# Editing a minibinder against ribosomal protein uL22

The binder covers a mostly helical surface of large ribosomal subunit protein uL22 from *Fusobacterium nucleatum* subsp. *nucleatum*. Exposed hydrophobic side chains lie among many lysines and arginines, with loops and strands completing the site.

Target sequence: MEAKAITRFVRLSPRKARLVADLVRGKSALEALDILEFTNKKAARVIKKTLSSAIANATNNFKMDEDKLVVSTIMVNQGPVLKRVMPRAMGRADIIRKPTAHITVAVSDEQ

Starting binder, with 94 residues and three helices: SAAMMIELIRAILIVIAILNMFYRRAARAKKKGGKGSKKERKRIFRILEALNKIESFLFKRLEEEDRKANPDEPDYPTNDDEEDLKEFRRRMNQ

The predicted pose of the binder on its target:
């Protein structure tokens, strides 16, 4: 049985977010929260929030024991690439591309 | 290898967690007028700063390996490095 949470349209590079996700895949949920707290990456803060939501879903909705939860699934999918116009001198404009990602975290009390 | 770098980052994070505990203790001692607490905080901060740089270096090496493994994945520039440094400074001021 799994409980999950999803954070969509996050202003993150999917590649960079995936690297942080690799730190916590398969770890206990509580250990993963500690890992993410001290990882100095923007993606760590977003993944930690999503993991906290998945844990809350597990304990509140499915009555699972927080101490028995593991990070069974963590996925980073590519979201839409946002385009922004940056004004330049002499009437020129640049288009800046800003990546987004969708982060899915699931926790399970079964191995 | 990527697996080795992941384990090394995890080990560094354990050390960072322990040092943050001592850093907060030194901050509390300063409030009580503890002898040498300012010097101890500066020493711990320098170690944390060095560890943060090593963490950042290892993440950059992992990113390079991922680019080699996934050359067709688009790679868009971000200002994440600047934001990460700003967040590190913010946390050390708490």
């Amino acid at each position: 049985m799994e409980a999950k949470a999803i954070t969509r349209f996050v202003r993150l590079s999917p590649r960079k977010a995936r690297l942080v996700a690799d730190l916590v895949r398969g770890k206990s949920a509580l250990e993963a929260l500690d890992i993410l707290e001290f990882t100095n990456k923007k993606a760590a803060r977003v993944i930690k929030k999503t993991l906290s939501s998945a844990i809350a879903n597990a304990t509140n909705n499915f009555k699972m024991d927080e101490d028995k939860l593991v990070v069974s699934t963590i996925m980073v999918n590519q979201g839409p690439v946002l385009k922004r116009v940056m004004p330049r001198a002499m009437g020129r404009a640049d288009i800046i591309r800003k990546p987004t990602a969708h982060i899915t975290v699931a926790v399970s009390d079964e191995q | 290898s990527a697996a080795m770098m992941i384990e090394l980052i995890r080990a560094i994070l354990i050390v960072i967690a322990i040092l943050n505990m001592f850093y907060r203790r030194a901050a509390r001692a300063k409030k009580k007028g503890g002898k040498g607490s300012k010097k101890e905080r500066k020493r711990i901060f320098r170690i944390l700063e060095a560890l943060n740089k090593i963490e950042s270096f290892l993440f950059k090496r992992l990113e390079e390996e991922d680019r080699k493994a996934n050359p067709d994945e688009p790679d868009y520039p971000t200002n994440d490095d600047e934001e990460d440094l700003k967040e590190f400074r913010r946390r050390m001021n708490q």

All structures and effects on binding here come from computational prediction, not laboratory measurement. In each round, a script edits the best binder so far, called the incumbent.

## Round 1: arginine 10 to lysine, aspartate 80 to glutamate

Binder Arg10, in helix 1, hydrogen-bonds to the backbone of target Asp22 and Leu23, near the like-charged Lys27. Binder Asp80, in helix 3, forms a salt bridge with target Lys16.

The predicted interaction is strengthened, and both edits carry forward. Lys10 still touches target Leu23, while Glu80 reaches target Leu12 and hydrogen-bonds to the Ser13 backbone. Binder Asp81 now pairs with target Lys16 and Lys41. Glutamate's extra reach may help, but neither edit is tested alone.

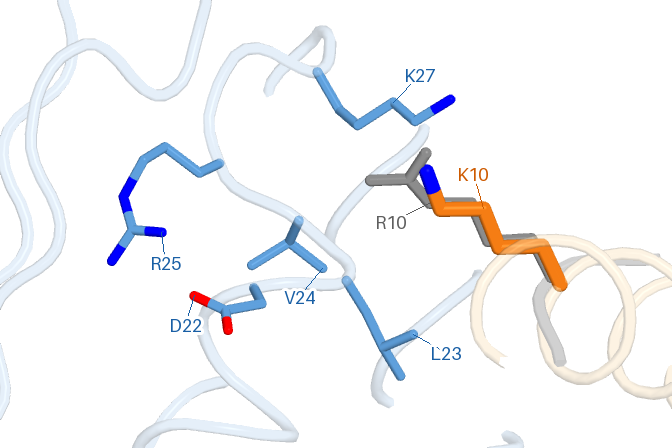
Arginine 10 to lysine near target Asp22, Leu23 and Lys27, with the old side chain gray, the new one orange and target residues blue. Here and below, any dashes link polar atoms that lie close in one sampled model; the text follows the consensus of the predictions, so the two can differ.

## Round 2: methionine 21 to lysine

Binder Met21, in helix 1, makes no consistent target contact.

The variant is predicted to associate about as readily as the incumbent, which stays. Lys21 finds no partner either, probably explaining the indifference.

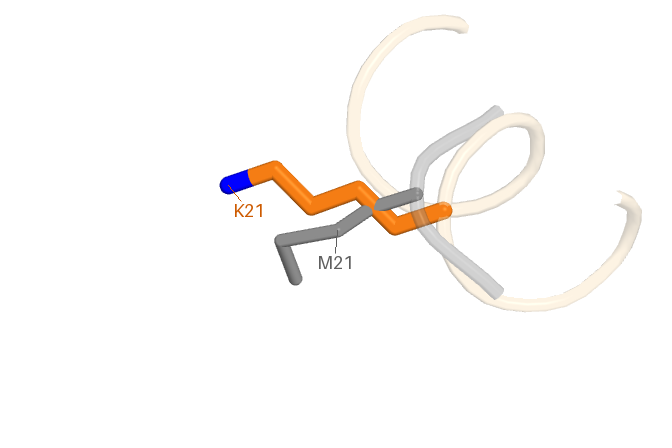
Methionine 21 to lysine, with no target residue close enough to draw.

## Round 3: arginine 67 to serine, glutamate 83 to tyrosine, aspartate 84 to histidine

Binder Arg67, in helix 2, lies against target Arg15. In helix 3, Glu83 pairs with target Lys42, and Asp84 with target Lys41 and Arg45.

Predicted affinity declines sharply, and the edits are dropped. The binder cannot be placed reliably, so its new contacts are unknown. Removing two acids from a basic patch is a plausible cause, though no single edit can be blamed.

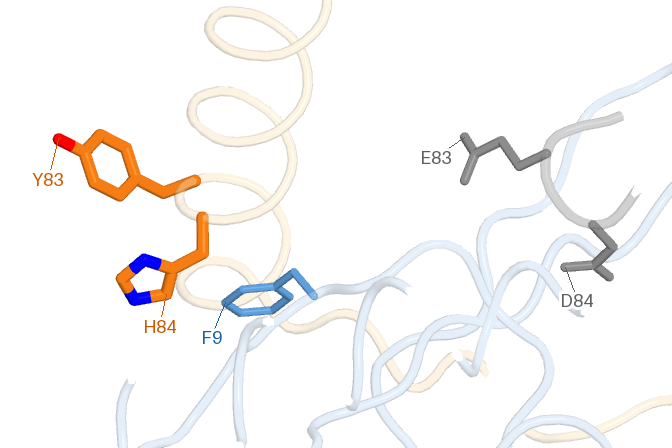
Aspartate 84 to histidine and glutamate 83 to tyrosine near target Phe9, with the old binder overlaid on the new pose.

## Round 4: leucine 13 to phenylalanine

Binder Leu13, in helix 1, rests against target Phe38 and Thr39.

With phenylalanine, the modelled complex is far weaker, and leucine stays. No trustworthy binding arrangement emerges. The rigid ring may be too bulky for this space.

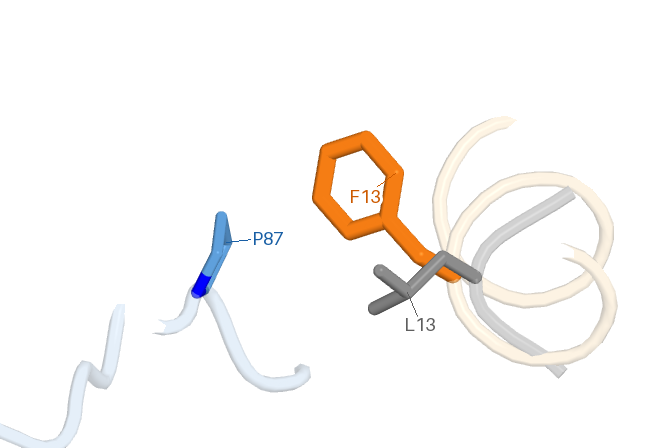
Leucine 13 to phenylalanine near target Pro87, with the old binder overlaid on the new pose.

## Round 5: asparagine 20 to lysine

Binder Asn20, in helix 1, touches target Phe38.

The computed interaction is strengthened, making this variant the incumbent. Lys20 lies against target Phe38 and hydrogen-bonds to its backbone, a double role that probably suits a long chain tipped with an amine. Elsewhere, binder Lys10 gains a salt bridge to target Asp22, and binder Leu13 trades target Phe38 for Leu23.

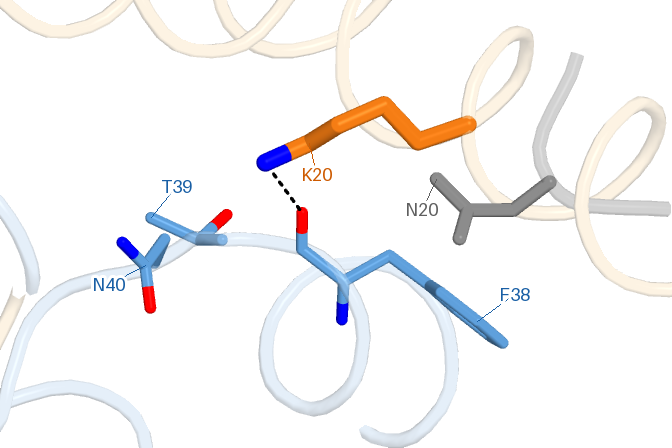
Asparagine 20 to lysine near target Phe38, Thr39 and Asn40, with the old binder overlaid on the new pose.

## Round 6: lysine 10 to arginine, methionine 21 to phenylalanine, glutamate 80 to aspartate

Binder Lys10 pairs with target Asp22, binder Met21 now touches target Asp34 and Phe38, and binder Glu80 meets target Leu12 and Ser13.

Predicted association is about level with the incumbent, which stays. Arg10 keeps the salt bridge, Phe21 touches only target Phe38, and Asp80 merely grazes the target. Glutamate's contacts may therefore be dispensable.

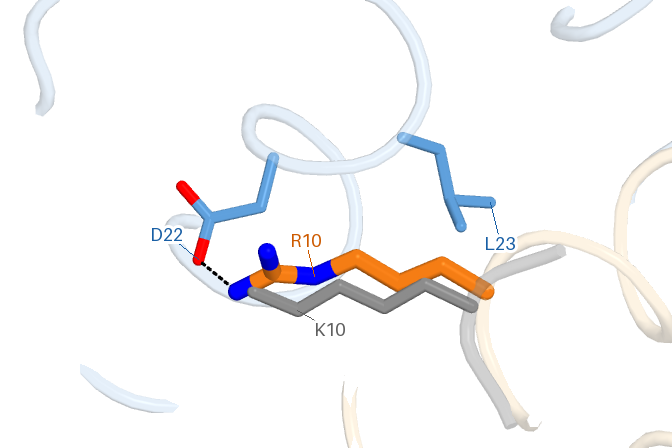
Lysine 10 to arginine beside target Asp22 and Leu23.

## Round 7: methionine 21 to lysine

Unlike in round 2, binder Met21 starts out against target Asp34 and Phe38.

Predicted affinity holds steady, and methionine stays. Lys21 keeps both contacts and adds a salt bridge to target Asp34. That attraction may only repay the cost of stripping water from the charges.

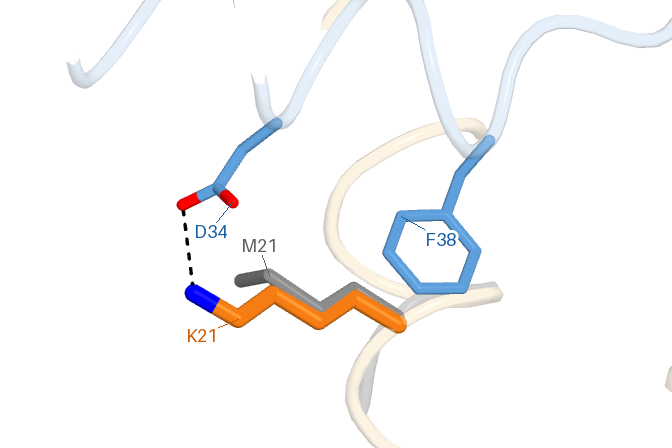
Methionine 21 to lysine beside target Asp34 and Phe38.

## Round 8: methionine 21 to lysine, methionine 92 to leucine

Binder Met21 touches target Asp34 and Phe38, while Met92, in binder helix 3, has no regular partner.

The modelled complex is essentially no different, and neither edit is kept. Lys21 again pairs with target Asp34, and Leu92 stays off the interface, where it seems to matter little.

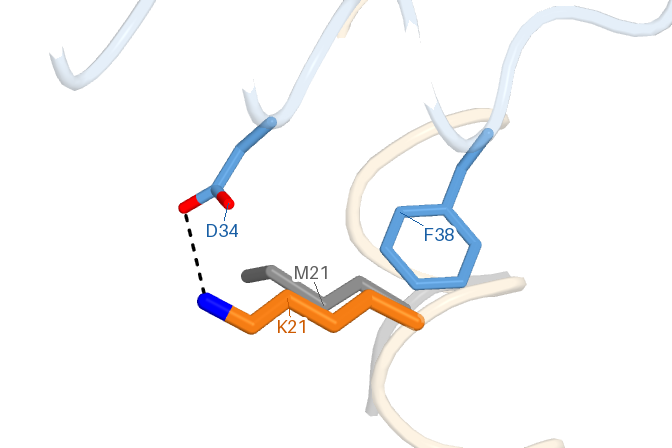
Methionine 21 to lysine near target Asp34 and Phe38.

## Round 9: lysine 10 to arginine, asparagine 70 to arginine

Binder Lys10 contacts target Asp22 and Leu23. Asn70, in a binder loop, hydrogen-bonds through its backbone to target Arg15.

The predicted interaction is preserved, and the incumbent stays. Both arginines keep these contacts, presumably because position 10 remains positive and a backbone bond needs no particular side chain.

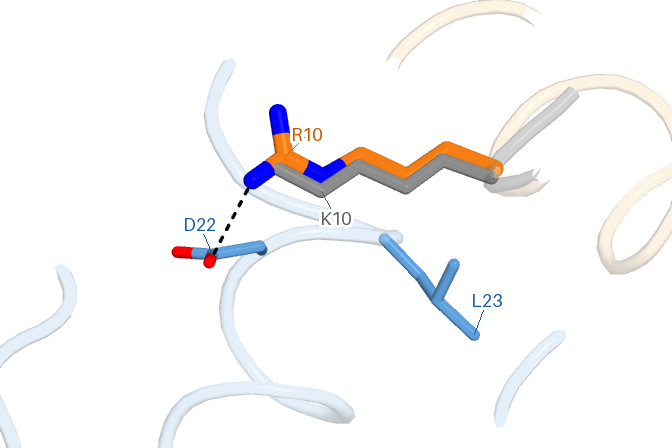
Lysine 10 to arginine near target Asp22 and Leu23.

## Round 10: glutamate 73 to glutamine

Binder loop residue Glu73 forms salt bridges with target Arg15 and Arg18.

The variant is expected to associate about as readily as the incumbent and is not kept. Gln73 retains its backbone bond to target Arg15 and hydrogen-bonds to Arg18, suggesting that a neutral polar group suffices.

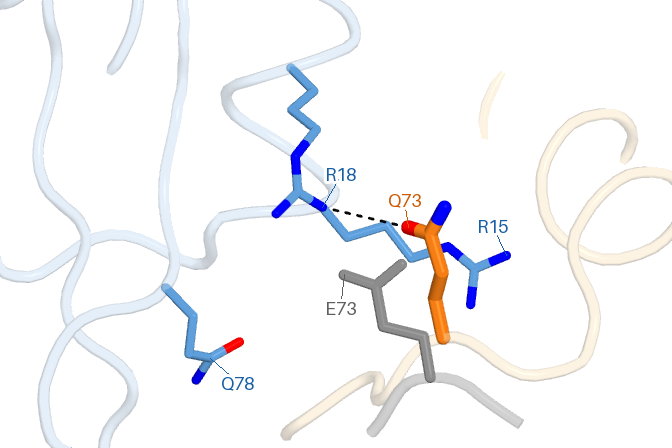
Glutamate 73 to glutamine near target Arg15, Arg18 and Gln78.

## Round 11: glutamate 40 to leucine, alanine 50 to proline, threonine 78 to aspartate

Binder Glu40 and Ala50, in helix 2, lack steady target contacts. Binder loop residue Thr78 rests on target Ser13 and Pro99.

Predicted affinity declines, and the edits are dropped. Asp78 trades that packing for a salt bridge to target Lys16, while Leu40 and Pro50 find no partners. Lost packing or a proline-distorted helix could be responsible.

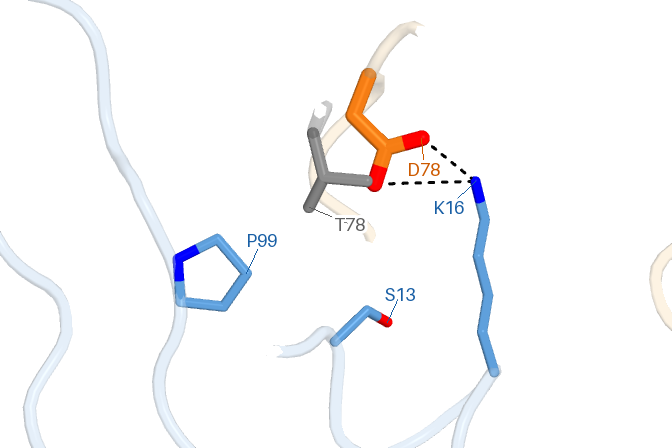
Threonine 78 to aspartate near target Ser13, Lys16 and Pro99.

## Round 12: isoleucine 6 to arginine, lysine 20 to alanine, methionine 21 to phenylalanine

In binder helix 1, Ile6 has no lasting contact, while Lys20 and Met21 both touch target Phe38.

The modelled complex is about as tight, and the incumbent stays. Ala20 only brushes target Phe38 and Phe21 disengages, but Arg6 reaches target Asp22 and Leu23. Gains there may offset the loss of Lys20.

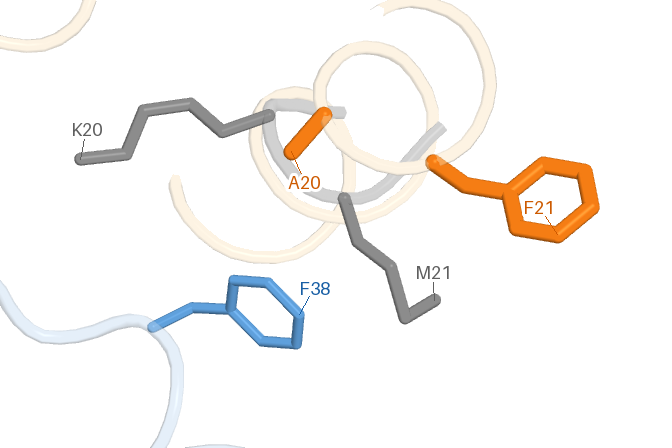
Lysine 20 to alanine and methionine 21 to phenylalanine near target Phe38, with the old binder overlaid on the new pose.

## Round 13: leucine 8 to proline, arginine 24 to phenylalanine, alanine 50 to arginine

Binder Arg24, in helix 1, lies against target Phe38. Binder Leu8 (helix 1) and Ala50 have no consistent target partners.

The predicted interaction is strengthened, and all three edits carry forward. Phe24 keeps the contact with target Phe38, which binder Arg91 now touches too. Pro8 and Arg50 remain off the interface. Pairing two aromatic rings may help, but that edit is not isolated.

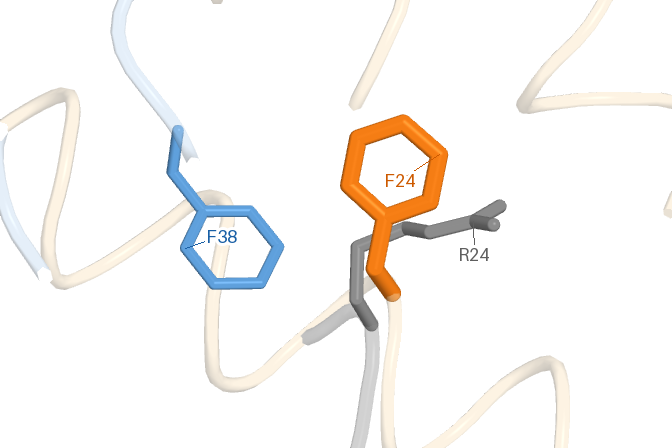
Arginine 24 to phenylalanine beside target Phe38.

## Round 14: methionine 21 to phenylalanine, aspartate 75 to tryptophan

Binder Met21 touches target Asp34 and Phe38, and binder loop residue Asp75 sits against target Arg15.

The variant is predicted to associate far less readily and is dropped. Phe21 still touches target Phe38, but Trp75 only skims target Arg15 and Lys16, and binder Thr78 and Glu80 lose packing. Since earlier variants tolerate Phe21, the likelier cause is a bulky ring replacing a small acid beside positive charges.

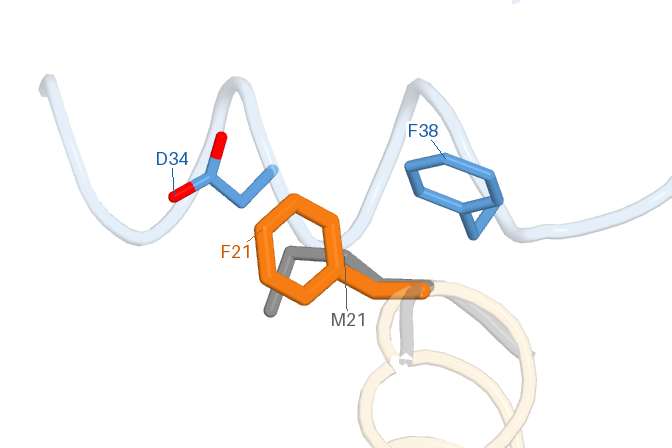
Methionine 21 to phenylalanine beside target Asp34 and Phe38.

## Round 15: alanine 2 to glutamate, methionine 21 to phenylalanine

Binder Ala2, in helix 1, has no steady partner, while Met21 touches target Asp34 and Phe38.

Predicted affinity holds steady, and the incumbent stays. Glu2 gains no contact, and Phe21 rests on target Phe38. This further implicates tryptophan in round 14.

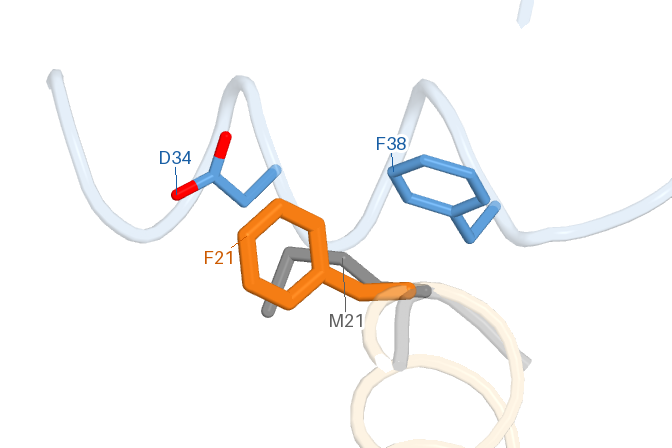
Methionine 21 to phenylalanine near target Asp34 and Phe38.

## What this target wants

The best design comes from round 13 and is predicted to bind far better than the start. It carries Pro8, Lys10, Lys20, Phe24, Arg50 and Glu80.

Final sequence: SAAMMIEPIKAILIVIAILKMFYFRAARAKKKGGKGSKKERKRIFRILERLNKIESFLFKRLEEEDRKANPDEPDYPTNEDEEDLKEFRRRMNQ

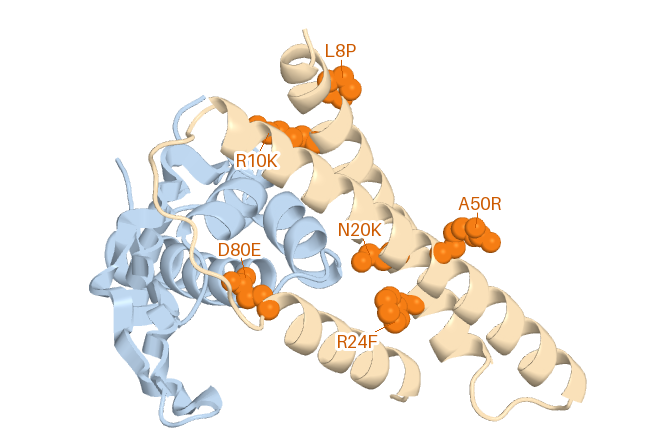
The final complex, with the target pale blue, the binder pale orange and side chains that differ from the start as orange spheres.

The predictions favor covering the target's hydrophobic patch (Leu19, Leu23, Ile35 and Phe38) with nonpolar binder residues, including Leu13, Ile14, Ala17, Phe24 and Phe59. Alongside them, binder position 10 suits lysine or arginine, and lysine at 20 helps without being indispensable. Position 21 is permissive.

They also favor binder acids at 66, 81, 83 and 84 facing target Arg15, Lys41, Lys42 and Arg45, although none is tested alone. Binder position 73 accepts neutral glutamine, and an added salt bridge does not guarantee a gain.

The predictions argue against phenylalanine at binder position 13. Less directly, because the edits come in groups, they disfavor tryptophan at 75, removing the acids at 83 and 84, and combining leucine at 40, proline at 50 and aspartate at 78.